Target, a bacterial DUF7718 domain-containing protein: MAEKEIIVEITPTDRIRRRHVTERGKVIRFVAQYEALIDQEWVAIVRHDTAHGFAHRDVMHPGRRPEKTQLHLRDFGEAYAFAVHDLKANWRRYRERYAQEVKRR

Starting design, a 74-residue minibinder: NRSDDQVAIAFASNGEKYRAVKGKVVEAVAQGKSKAEIREVFREALREQGLLAALNEPNFQNLFDFVLEVARAQ

Backbone model:
């Protein structure tokens, strides 16, 4: 069983953090999240993970519960690849949504 | 607005559609087609599954990159 963590800086205030565990060459669990630096703290904005035994995406909202969506990708390796592609492609849109919600509070 | 979420959800959450599209791309990779040819195979596969009309070009390209990565790892 092997664990690996990777942090990729996108900008000085935006990064993707991902961590996965492999067993016999297969991903058995992962976390991949987009984080933004807000008020000197790194805040998770969107997270993909396998915490409940299935792949899901949590979209964070300031001051309320995350919006959780189950993904039905059977292979966690494929679900992990999807998670990374989603965050790389969409982090600006996710950030803009979160920032607008902060302003409206 | 959930338009981007709905496209990602429809594809990633429907295992039958995902497998059908992936299967076509895996076959094209195995046949040695160019990236441009594989992209058109992917486009047609999405159309056959009723997913193409919901995608703008950036989302189409993002999903293609994902499926191509998975297919080349086969």

The site lay along a helical stretch of the target, from Glu78 to Arg97, together with strand residues Arg57, Thr69 and Gln70 and the loop from Leu71 to Arg74. Every structure and binding outcome described here was computed, not measured.

## Phe66 to Ile

The first variant swapped Phe66 to Ile in the binder's fourth helix, where the ring had rested against target Ala81, Phe82 and His85. It was predicted to bind far more loosely than the starting design. No reliable bound arrangement emerged, suggesting that a shorter, branched side chain could not cover this patch.

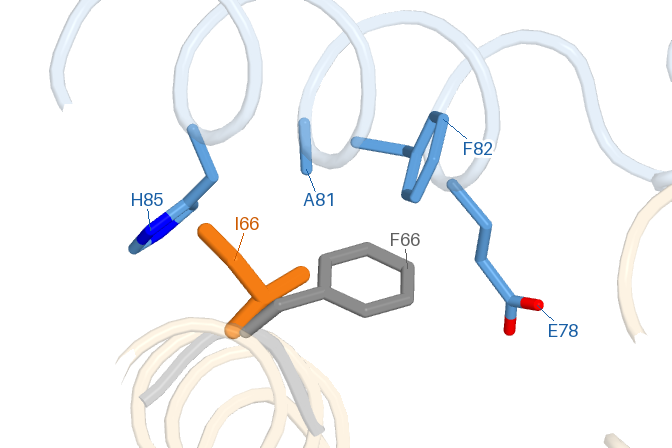
Phe66 to Ile, overlaid on the earlier pose, with the old side chain gray, the new one orange, and target Glu78, Ala81, Phe82 and His85 blue. In every panel, a dashed line is a polar contact in that particular model; only those that persist from model to model count as bonds in the text.

## Val70 to Lys

One turn along the binder helix, Val70 to Lys replaced a side chain that leaned on target Glu78. Predicted engagement was sharply reduced, and the binder had no convincing placement. Although lysine can pair with glutamate, this spot probably suited a compact, nonpolar group.

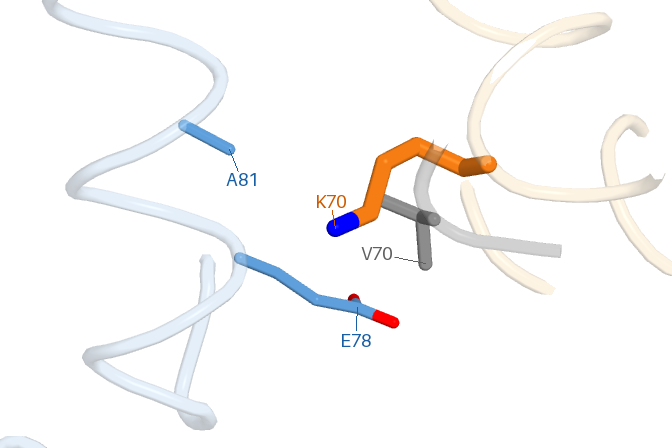
Val70 to Lys beside target Glu78 and Ala81.

## Tyr18 to Ser

In the binder's second helix, Tyr18 to Ser removed a residue that touched target Leu73 and hydrogen-bonded to Glu78. The variant was expected to associate far less readily than the starting design. Its complex was uncertain. Serine keeps a hydroxyl but presumably lacked the reach for either contact.

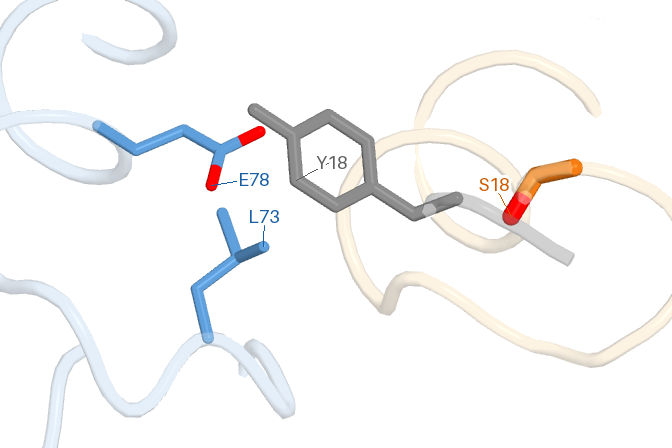
Tyr18 to Ser with target Leu73 and Glu78.

## Asp5 to Lys and Phe66 to Gln

Asp5 to Lys reversed a first-helix charge that had paired with target Arg57, while Phe66 to Gln replaced the ring lying against target Phe82. Predicted binding moved steeply downward, leaving no dependable pose. Charge repulsion and lost packing were both plausible causes, and this variant could not separate them.

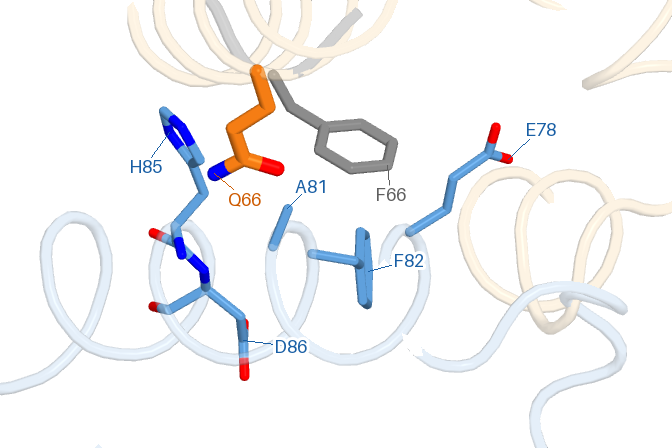
Phe66 to Gln, overlaid on the earlier pose, near target Ala81, Phe82 and His85.

## Leu63 to Lys

Leu63 to Lys changed a fourth-helix binder residue with no consistent target contact. With this swap, modelled binding got much worse, and no clear complex formed. Direct contacts did not explain the loss, though a charge here may have disturbed the binder's own hydrophobic packing.

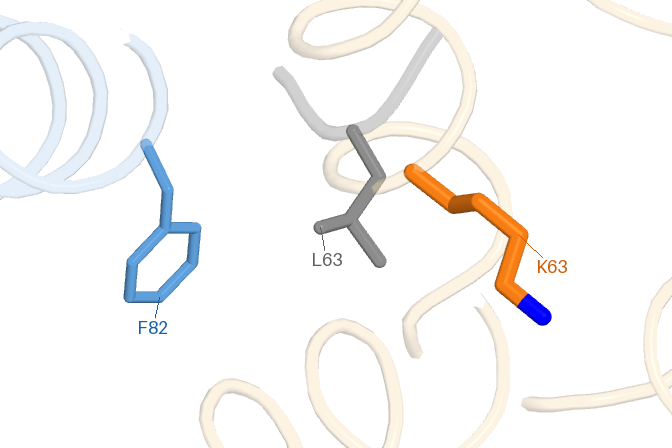
Leu63 to Lys near target Phe82.

## Glu69 to Arg

Glu69 to Arg replaced a fourth-helix binder residue that hydrogen-bonded to target His85. The variant was predicted to bind about as tightly as the starting design, which remained the best design so far. Arginine found no lasting partner, so the hydrogen bond appeared dispensable.

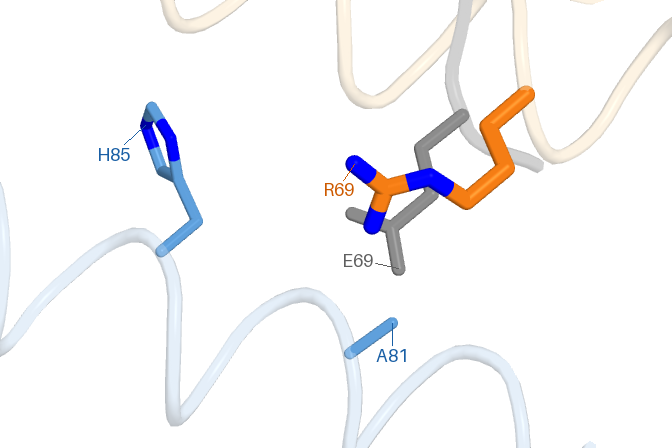
Glu69 to Arg beside target Ala81 and His85.

## Pro58 to His

Early in the binder's fourth helix, Pro58 to His altered a position that had no regular contact with the target. Computed engagement improved greatly, making this the best design so far.

The histidine lay against target Ala89 and hydrogen-bonded to its backbone, while binder Asn62 gained contact with target His85. The likely benefit was a ring able both to pack and to donate a hydrogen bond, which proline cannot do.

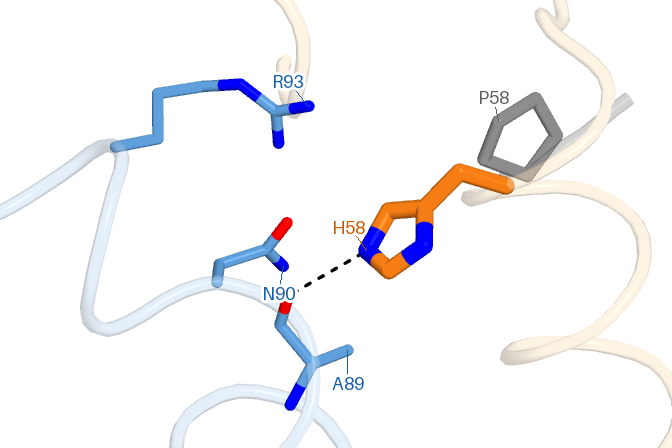
Pro58 to His with target Ala89, Asn90 and Arg93.

## Asn56 to Ser

With His58 in place, Asn56 to Ser changed a binder loop residue that had no persistent target partner. The variant was predicted to associate more readily, and the swap was carried forward.

Serine made no stable contact either, but binder Asn59 gained a hydrogen bond to target Asn90, and binder Asp4 lost its packing against target Arg93. The effect was probably indirect, perhaps through the way the loop positioned the fourth helix.

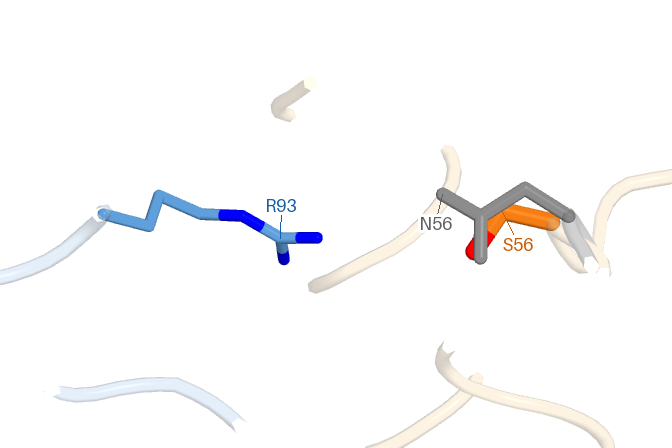
Asn56 to Ser with target Arg93.

## Ala8 to Lys and Ile9 to Met

Ala8 to Lys and Ile9 to Met came together in the binder's first helix. The alanine had only grazed target Phe82, whereas the isoleucine had touched target Arg57, Thr69, Leu71 and Phe82. Predicted binding moved strongly upward, and both swaps joined the best design so far.

Lys8 lay along target Phe82, formed a salt bridge with Asp86 and hydrogen-bonded to Tyr94, despite the nearby positive charge of target Arg57. Met9 kept the isoleucine's contacts except Leu71, and binder Leu63 now met target Phe82. Lysine's long hydrocarbon stem and charged tip seemed well matched to this mixed surface, but the pair alone could not show each swap's share.

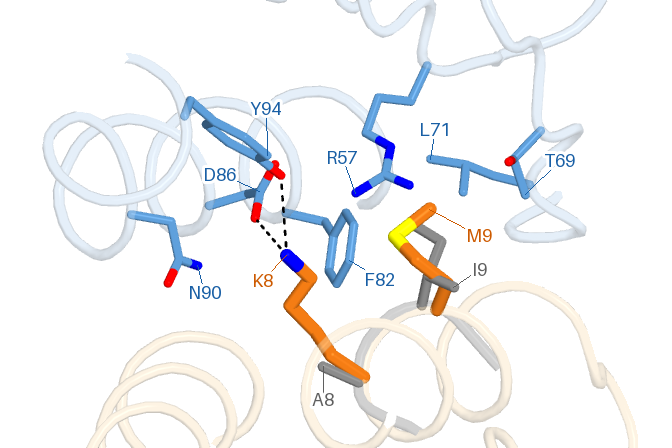
Ala8 to Lys and Ile9 to Met among target Arg57, Thr69, Leu71, Phe82, Asp86 and Tyr94.

## Arg2 to Trp and Asn62 to Ser

Arg2 to Trp removed a first-helix positive charge close to target Arg97, and Asn62 to Ser shortened a fourth-helix residue touching target His85 and Ala89. For this pair, modelled binding got worse, and neither swap was kept.

Trp2 found no regular partner. Ser62 traded the packing for a hydrogen bond to the backbone of target His85, and binder Tyr18 gained packing against target Glu78. Lost bulk at binder position 62 may have mattered, but neither swap was tried alone.

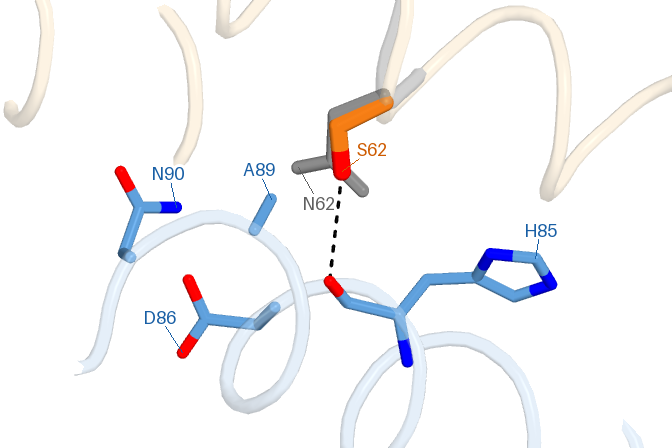
Asn62 to Ser near target His85, Asp86, Ala89 and Asn90.

## Phe66 to Leu

Phe66 to Leu put an aliphatic side chain where the binder's ring had covered target Ala81, Phe82 and His85. The variant was predicted to bind far more loosely than the best design so far, and could not be placed reliably. Taken with the isoleucine result, this suggested that the patch needed the size or flat face of a ring as well as hydrophobicity.

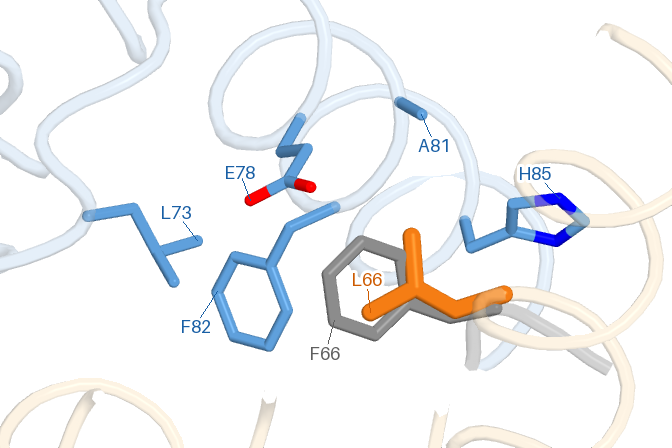
Phe66 to Leu with target Leu73, Glu78, Ala81, Phe82 and His85.

## Lys22 to Tyr and Glu69 to Asp

Lys22 to Tyr replaced the second helix's salt-bridge partner for target Glu78, and Glu69 to Asp shortened the binder residue bonded to target His85. Predicted engagement was greatly reduced, with no trustworthy pose. Since binder position 69 had tolerated arginine, the missing salt bridge was a reasonable suspect, although aspartate could also have contributed.

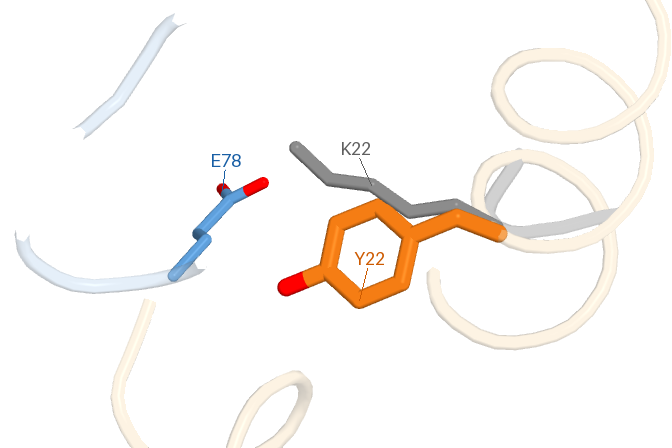
Lys22 to Tyr, overlaid on the earlier pose, beside target Glu78.

## Lys8 to Gly

Lys8 to Gly removed the binder side chain that reached target Phe82, Asp86 and Tyr94. This variant was expected to associate far less readily than the best design so far.

Glycine only brushed target Phe82. Binder Asp4, Asp5 and Met9 gained some packing, but His58 and Asn59 lost their hydrogen bonds to target Asn90, and binder Leu63 left target Phe82. The lysine therefore appeared important, though glycine's flexibility may also have weakened the helix.

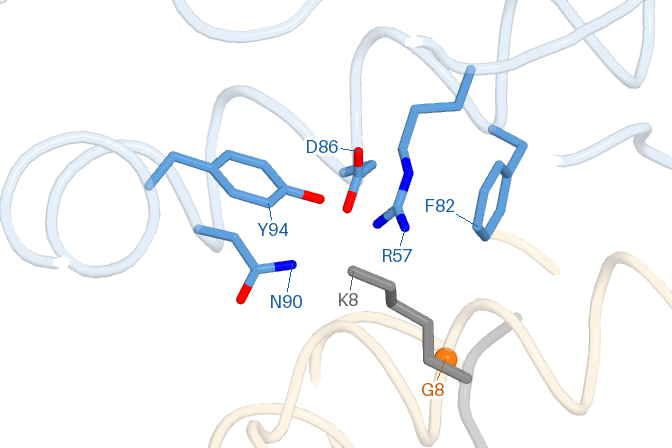
Lys8 to Gly with target Arg57, Phe82, Asp86, Asn90 and Tyr94.

## Lys8 to His

Lys8 to His placed a ring at the same binder position, facing target Phe82, Asp86 and Tyr94. Computed binding showed no clear move in either direction, and lysine stayed. Histidine rested against target Phe82 and Asp86 without the salt bridge or the bond to Tyr94, and avoided the like-charge approach to Arg57. Filling this space seemed to count for more than carrying a charge.

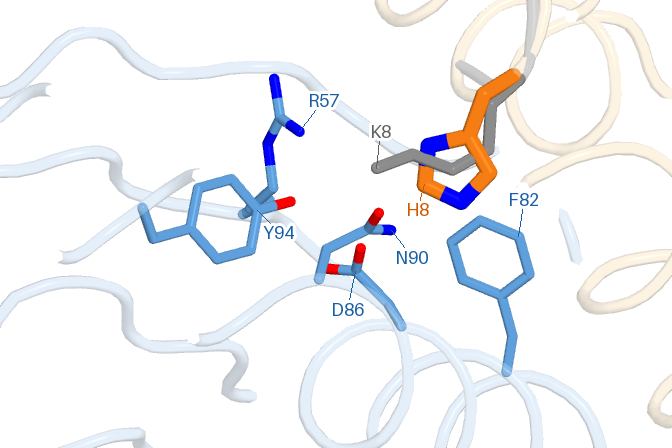
Lys8 to His with target Arg57, Phe82, Asp86, Asn90 and Tyr94.

## Glu69 to Ile

Glu69 to Ile exchanged the binder's hydrogen-bond partner for target His85 for a nonpolar residue. Here predicted binding got worse, and the isoleucine scarcely reached that histidine. Arginine had lost the same bond without penalty, so the likelier cause was a branched, hydrophobic side chain at a position better suited to long, polar ones.

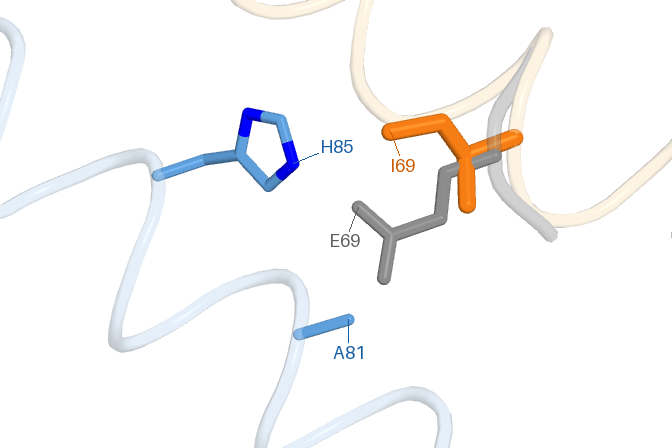
Glu69 to Ile beside target Ala81 and His85.

## Asn62 to Val

Asn62 to Val changed the binder residue nestled against target His85 and Ala89. The variant was predicted to bind much like the best design so far and was not adopted. Valine retained contact with target His85, suggesting that a side chain of similar size could serve without an amide.

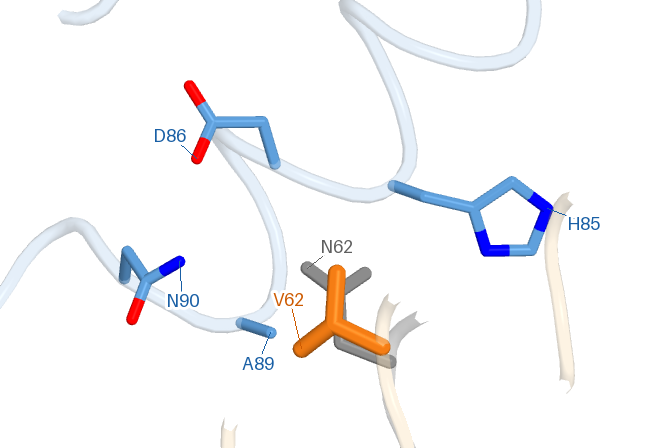
Asn62 to Val near target His85, Asp86, Ala89 and Asn90.

## Ala12 to Leu

Ala12 to Leu enlarged a first-helix binder residue that touched target Phe82 and shared a backbone-to-backbone hydrogen bond with target His72. Modelled engagement fell far below that of the best design so far.

Leucine still touched target Phe82, but the backbone bond disappeared. So did the salt bridge from binder Asp4 to target Arg93 and the hydrogen bonds from binder Lys8 and Asn59 to target Tyr94 and Asn90. The extra bulk probably wedged the surfaces apart.

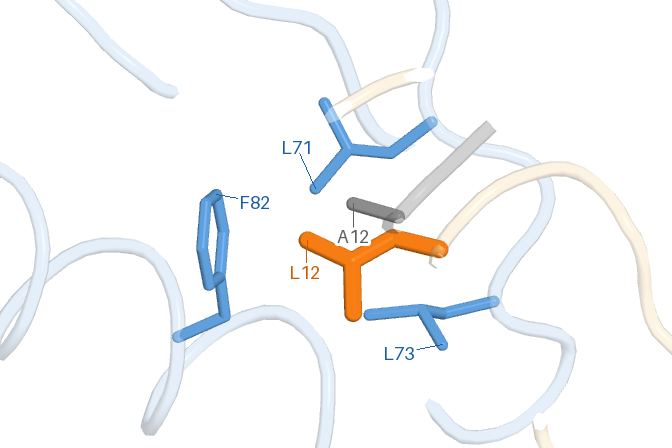
Ala12 to Leu among target Leu71, Leu73 and Phe82.

## Ala12 to Lys

Ala12 to Lys put a long, charged side chain at the same binder position, next to target His72 and Phe82. The variant was predicted to associate far less readily than the best design so far.

Lysine lay against target Thr69 and still had a backbone hydrogen bond to His72. Although binder Tyr18 and Asn62 gained contacts, binder Met9, Ser13 and His58 lost theirs with target Phe82, Gln70 and Ala89, respectively. As with leucine, there seemed to be too little room.

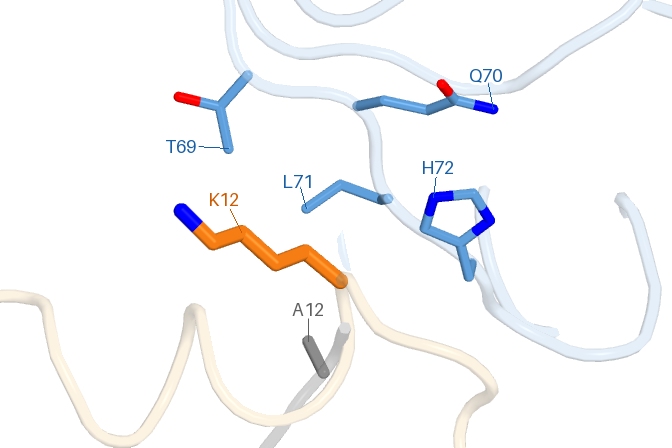
Ala12 to Lys, with the earlier binder overlaid on the new pose, near target Thr69, Gln70, Leu71 and His72.

## The best design overall

The best design carried Ala8 to Lys, Ile9 to Met, Asn56 to Ser and Pro58 to His. Its interface was modelled with confidence, and it was predicted to bind far better than the starting design.

Final sequence: NRSDDQVKMAFASNGEKYRAVKGKVVEAVAQGKSKAEIREVFREALREQGLLAALSEHNFQNLFDFVLEVARAQ

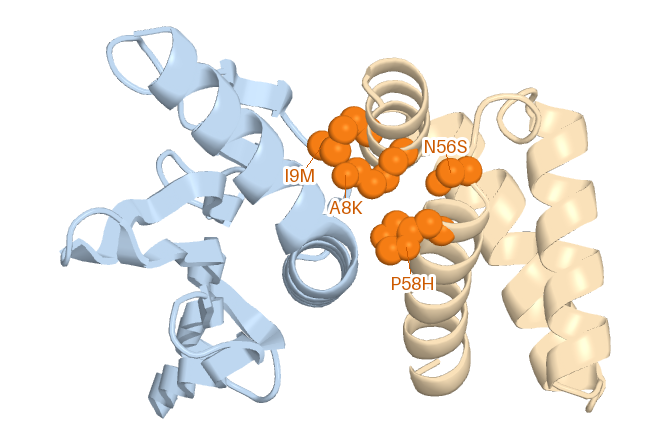
The final complex, with the target pale blue, the binder pale orange and the side chains that differ from the start as orange spheres.

## What this target wants from a binder

The predictions favored close packing around target Phe82, with an aromatic ring at binder position 66, a small residue at 12, and lysine or histidine at 8 reaching toward target Asp86. Binder Met9 and Leu63 completed this patch, though methionine's own contribution was never isolated.

Around target Glu78, they favored binder Tyr18, a compact nonpolar Val70 and probably the positive charge of Lys22. Near target Ala89 and Asn90, they favored binder His58, apparently helped indirectly by Ser56. Binder position 62 accepted asparagine or valine, and 69 accepted glutamate or arginine.

The binder changes to avoid, by these predictions, were bulk at 12, glycine at 8, serine at 18, loss of the ring at 66, lysine at 63 or 70, and isoleucine at 69.